# Side-chain swaps in a nanobody against a bacterial CENP-V/GFA domain-containing protein

The target is a bacterial CENP-V/GFA domain-containing protein: MSETWEGGCLCGDVRYRARGAPKWVAWCHCESCRRHSGAAAAAFAAFDEPDLETTRGAITRFASSPGMQRGFCARCGSTLTCQGGQRPGEVHLHVGSLDHPERLPPPTAQFFPEERLPWFPKDCVAPRAKPADAGSPGAG

The starting nanobody, numbered sequentially along its chain: EVQLVESGGGLVQAGGSLGLSCSASGLPVSRASIGWYRQAPGKQREFVARIVRSGSTFYADTVKGRFTISRDNAKNTVYLQMNSLKPEDTAVYYCSSPDSPFNQYWGQGTLVTVSS

A model of the two together, with the target as the first chain:
């Protein structure tokens, strides 16, 4: 049995469905992600590109740098996807565009923590292990 | 194609100063976040400084007050002025520009050696 993840934009013009469990869930603190989303940090859930289908409308894409595409709804501006670059074959869903983001496993990593806003909580990823079991590096 | 090219590395005595440059092509520095990282032999690469699109600057605690990042949009270049250098600042310094967790441009690096 495979799980499915549905989501879309605020206005309803664009809908999607992703199959299977997300490959990872993480924060990104880089300025490009903040500017495109309008959020203090962006959270992404990653899927293989063939597992994502658009079920209504079409995702409009912006080439933010060579090889990168940022997807959004042309009508309401909702940010939906980020893909390309150094992870070909993956599509990364903006967690806020999911219908049920509360069902995701908590983020276990963060990208570009040096760009994290100084007032953003530093404990934004799940602890990997108890202190007595700590011998493995954490993501994050 | 995006290219980042560092220059200005060299040998300097402790307490001295050195200026690094990162020339960009294919990417306007005025619309990008450009930063410096460094990697000492046998160590992990670490963040040094960043200037973001708005002009705000961020520094690692180990370099605050000694290093200054700036940019010249007309020359499409980012600078790192390093003052009061210490032997622990010895590293290869890299210019970098991220666009997302999944795309980040790196230069080839420039070596800075601080002798005691």
């Amino acid at each position: 049995m495979s799980e499915t993840w549905e989501g879309g934009c605020l206005c309803g013009d664009v809908r999607y469905r992703a199959r299977g469990a997300p490959k990872w869930v993480a924060w990104c603190h880089c300025e490009s992600c903040r500017r495109h989303s309008g959020a203090a940090a962006a959270a992404f859930a990653a899927f293989d590109e063939p597992d994502l289908e658009t079920t209504r409308g079409a995702i409009t894409r912006f080439a933010s740098s060579p090889g990168m595409q940022r997807g959004f709804c042309a009508r309401c501006g909702s940010t939906l996807t980020c893909q390309g670059g150094q992870r070909p074959g993956e599509v990364h869903l903006h967690v806020g565009s999911l219908d049920h983001p509360e069902r995701l496993p908590p983020p276990t990593a963060q990208f570009f923590p040096e760009e994290r806003l100084p007032w953003f909580p530093k404990d934004c990823v799940a602890p990997r292990a108890k202190p007595a079991d700590a011998g493995s590096p954490g993501a994050g | 194609e995006v290219q980042l090219v560092e220059s200005g590395g060299g040998l300097v005595q402790a307490g001295g100063s050195l200026g690094l440059s990162c020339s960009a092509s294919g990417l306007p520095v005025s619309r990008a976040s450009i930063g410096w990282y460094r990697q000492a032999p046998g160590k992990q690469r670490e963040f040094v400084a960043r200037i973001v699109r708005s002009g705000s600057t961020f520094y690692a605690d180990t370099v605050k007050g000694r290093f200054t990042i700036s940019r010249d949009n007309a020359k499409n270049t980012v600078y790192l002025q390093m003052n009061s250098l210490k032997p622990e600042d010895t590293a290869v310094y890299y210019c970098s520009s991220p666009d997302s967790p999944f795309n980040q441009y790196w230069g080839q690096g420039t070596l800075v050696t601080v002798s005691s």

All structures and all gains or losses in binding described here are computed predictions, untested by experiment.

## Round 1: I34M

The starting design is the first template, and its I34, in CDR1, has no lasting contact with the target. With methionine there, the design ranks about the same, so the template stays. M34 does not engage the target either.

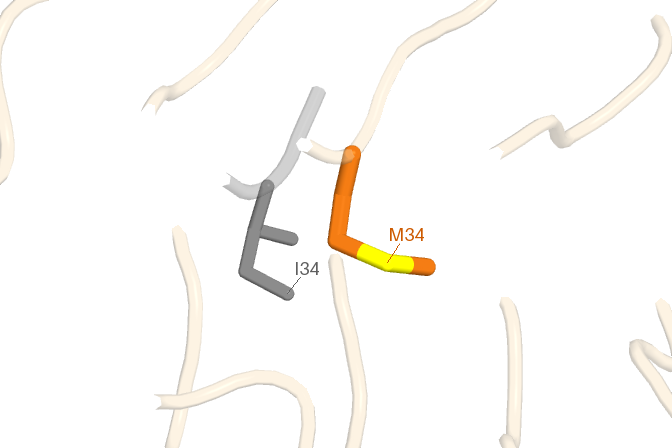
I34M, with the old side chain gray and the new one orange; target residues, blue elsewhere, are too distant to appear. Only one of the repeated predictions is pictured each time, with dashes for its possible hydrogen bonds; the text counts only contacts that most of the models share.

## Round 2: D99S/Y105M

In CDR3, D99 forms a salt bridge with target R70 and hydrogen bonds with target S32, S64 and S65, while binder Y105 bonds to the backbone of target P66. The variant ranks worse and is dropped. It cannot be placed reliably on the target. Losing the charge that pairs with R70 is a plausible cause, though Y105M may contribute.

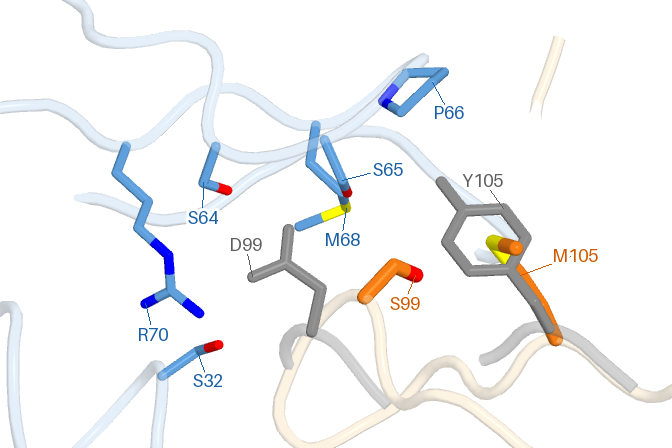
D99S/Y105M laid onto the template's pose, with target S32, S64, S65, P66, M68 and R70.

## Round 3: D99E/N103E

Glutamate replaces both D99 and N103, the latter hydrogen-bonded to target S65 and P66 and resting against M68 and G85. Predicted affinity is far lower, and the template stands. No dependable binding mode emerges; the polar network may tolerate extra length or charge poorly.

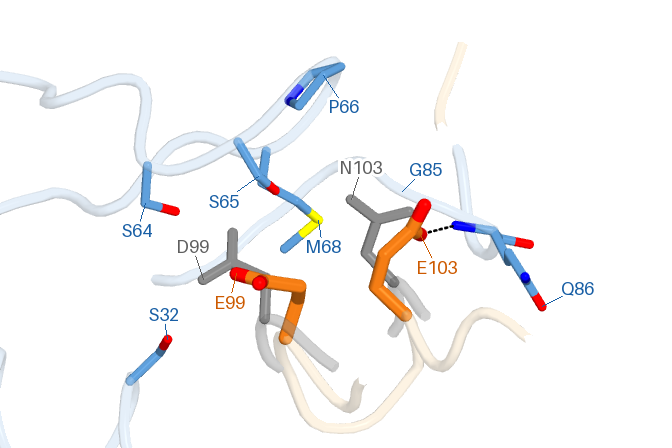
D99E/N103E among target S32, S64, S65, P66, M68, G85 and Q86.

## Round 4: V52N/R53D

In CDR2, V52 lies against target E31, and R53 bonds to E31 through its backbone while sitting near the like charge of target R35. The pair is far inferior by the score and is discarded. Its placement is uncertain, but aspartate may repel E31, and asparagine may weaken the packing there.

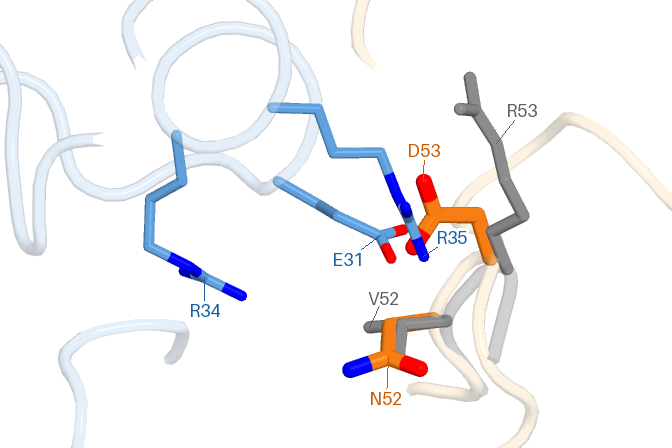
V52N/R53D laid onto the template's pose, with target E31, R34 and R35.

## Round 5: F58L/S100G

F58, in CDR2, has no stable target contact, and S100, in CDR3, only grazes target C30, M68, R70, C82 and F112. This design ranks better and becomes the template.

Neither new residue makes firm contact. Elsewhere the interface shifts, with the salt bridge to target E114 passing from binder R50 to R45. Glycine may help the loop fit beside the target's cysteines, but the two swaps are not tested separately.

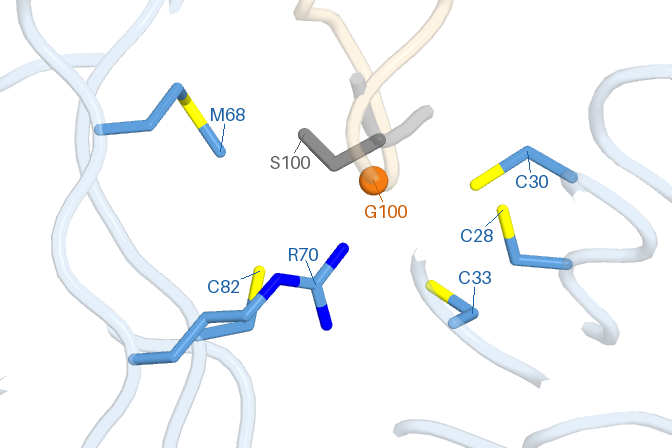
S100G beside target C28, C30, C33, M68, R70 and C82.

## Round 6: P98H

P98, in CDR3, rests on target C30 and F112. Histidine gives higher predicted affinity and is carried forward. H98 keeps both contacts and adds a hydrogen bond to target E115. The likely advantage is a ring that can both pack and donate a hydrogen bond.

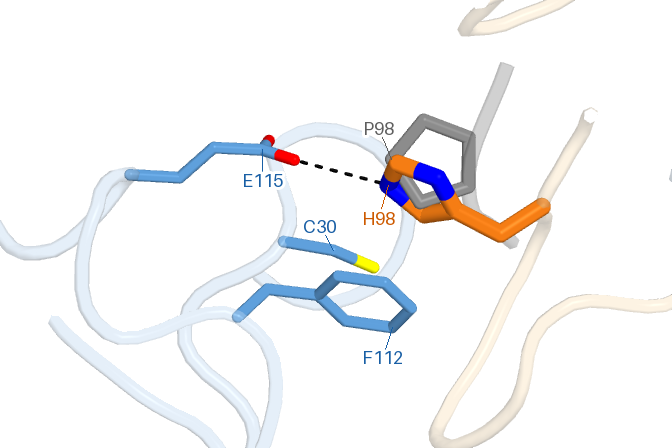
P98H with target C30, F112 and E115.

## Round 7: V52L/F102L

V52 now touches target E31 and E115, and F102, in CDR3, lies against target W24, R87, H92 and F111. The ranking is essentially unchanged, and the template is kept. L52 retains both partners and L102 all but H92, suggesting that leucine covers much the same surface.

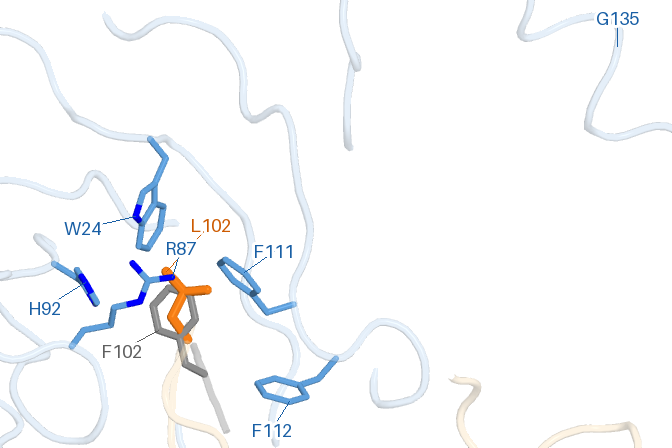
F102L with target W24, R87, H92, F111 and F112.

## Round 8: A32Y/F102L

The same swap of F102 is paired with tyrosine at A32, a CDR1 residue without a steady partner. The combination ranks worse and is set aside. Y32 bonds to the backbone of target S64, but binder L27 loses target P66. Since F102L was tolerated alongside V52L, suspicion falls on the tyrosine.

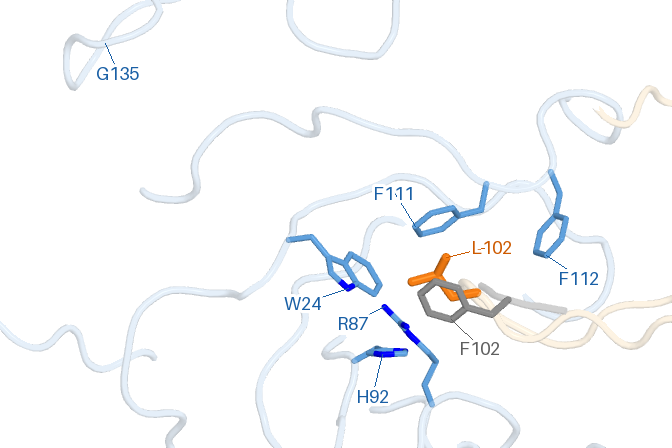
F102L in the A32Y/F102L variant, with target W24, R87, H92, F111 and F112.

## Round 9: F102V/N103T

Two β-branched residues replace F102, on its largely aromatic patch, and N103, which now touches target F112. The result is superior by the score and becomes the template.

V102 meets target G85, R87 and H92, and T103 forms a backbone-to-backbone hydrogen bond with target Q86. Binder P101 also gains target W24 and C82. Together, the swaps may let the loop seat its proline more snugly.

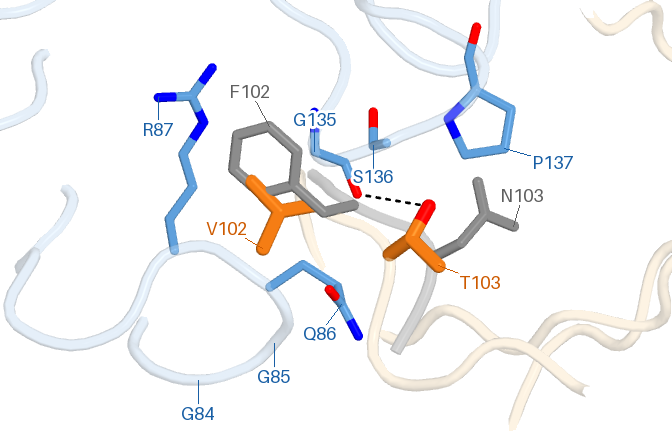
F102V/N103T near target G84, G85, Q86 and R87.

## Round 10: A32Y

A32, still without a steady contact, is now swapped alone. Predicted affinity is lower, so alanine stays. Y32 bonds to the backbone of target S64 and leans on S65, while binder R31 loses its own bond to S64 and binder P28 leaves target P66. The bulky ring seems to win its contacts at its neighbors' expense.

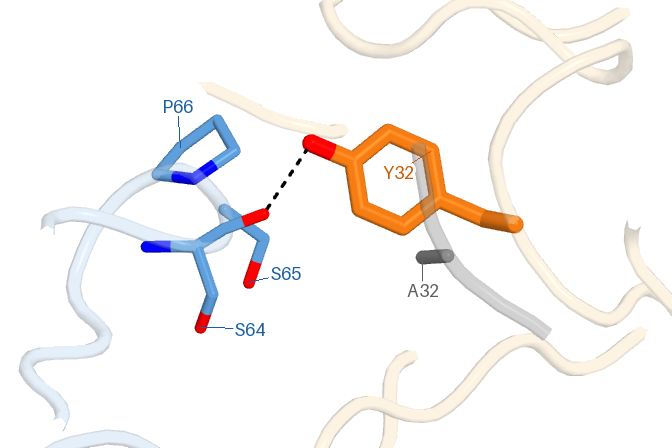
A32Y with target S64, S65 and P66.

## Round 11: P101V/Y105W

P101 nestles among target W24, C28, F44, C82, H92 and F111, and Y105 bonds to the backbone of target P66. The variant ranks worse and is not kept. V101 reaches only F111, and W105 touches P66 without the hydrogen bond. Either loss could matter; proline's rigid ring probably suits this largely nonpolar pocket.

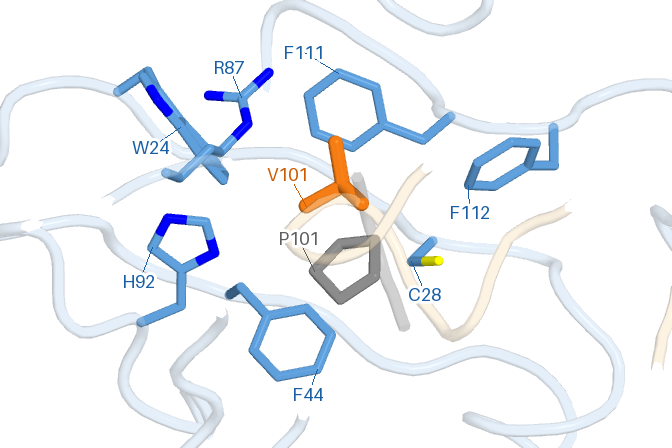
P101V with target W24, C28, F44, R87, H92, F111 and F112.

## Round 12: L27E

L27, in CDR1, sits against target P66. Glutamate proves inferior by the score, and leucine remains. E27 still reaches P66, but binder P28 loses that contact and binder R31 its bond to target S64. A charged side chain is probably a poor partner for the nonpolar proline ring.

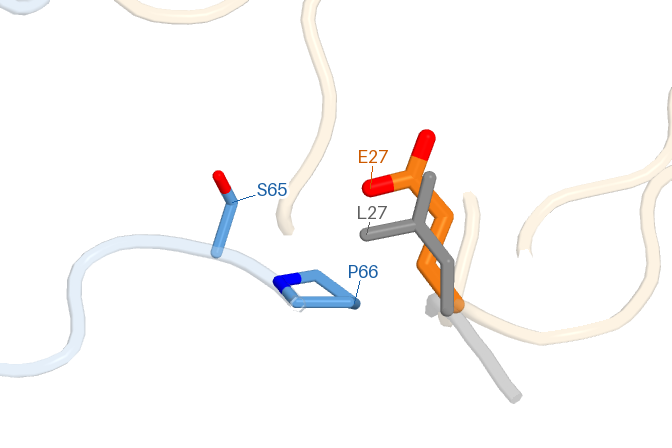
L27E beside target S65 and P66.

## Round 13: A32Y/I34V

Neither A32 nor I34 holds a steady contact in the template. Swapped together, they give a design that ranks far worse and is dropped. Y32 again meets target S64 and S65, while binder L27 and P28 both lose target P66. V34 has no target partner, yet appears to deepen the penalty of A32Y, perhaps by altering the packing beneath CDR1.

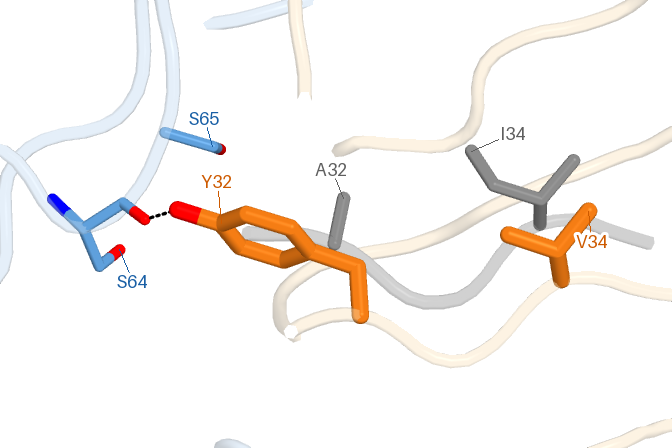
A32Y/I34V with target S64 and S65.

## Round 14: G100Q

G100 lightly brushes target C28, C30, C33, M68, R70, C82 and F112. With glutamine, predicted affinity is far lower, so glycine is retained. Q100 lies against target M68, and binder P101 loses target W24. There is probably too little room for a long side chain, or the loop needs glycine's backbone freedom.

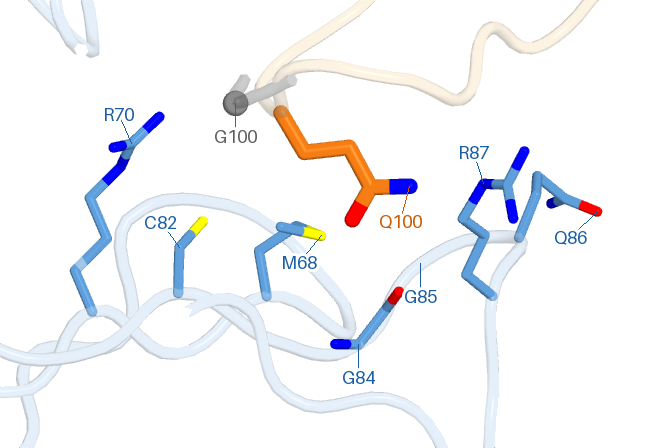
G100Q with target M68, R70, C82 and G84 to R87.

## Round 15: V52L/V102L

V52 contacts target E31 and E115, and V102 contacts target G85, R87 and H92. The double leucine ranks worse, leaving the template in place. L52 keeps its partners and L102 spreads onto target M68, Q83 and G84, but binder P101 loses target C82 and CDR1 sheds contacts. Added bulk may shift the loops, though the contacts do not settle the cause.

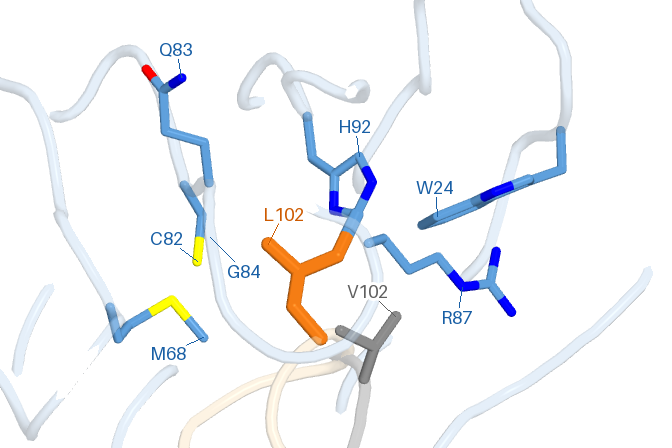
V102L with target W24, M68, C82, Q83, G84, R87 and H92.

## The final design: F58L/P98H/S100G/F102V/N103T

The template from round 9 is the best overall, ranking far better than the start with a confidently predicted interface.

Its sequence: EVQLVESGGGLVQAGGSLGLSCSASGLPVSRASIGWYRQAPGKQREFVARIVRSGSTLYADTVKGRFTISRDNAKNTVYLQMNSLKPEDTAVYYCSSHDGPVTQYWGQGTLVTVSS

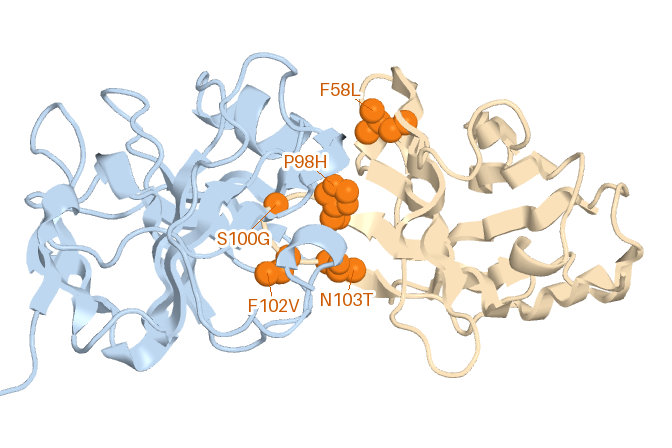
The final complex, with the target pale blue, the binder pale orange and the changed side chains as orange spheres.

The predictions favor an interface carried by CDR3. Position 98 suits a ring that packs against target F112 and bonds to E115, and 99 an aspartate facing target S64, S65 and R70. Glycine is preferred at 100 and proline in the aromatic pocket at 101, followed by compact residues at 102 and 103 and a tyrosine at 105 that bonds to target P66.

Around this loop, the models favor nonpolar L27 and P28 against target P66, a small residue at 32, R50 paired with target E114 and E115, and an aliphatic residue at 52 beside target E31. They disfavor bulk at binder positions 32 and 100, even when it adds contacts, and every variant that introduces an acidic side chain, at 27, 53 or 103, has lower predicted affinity.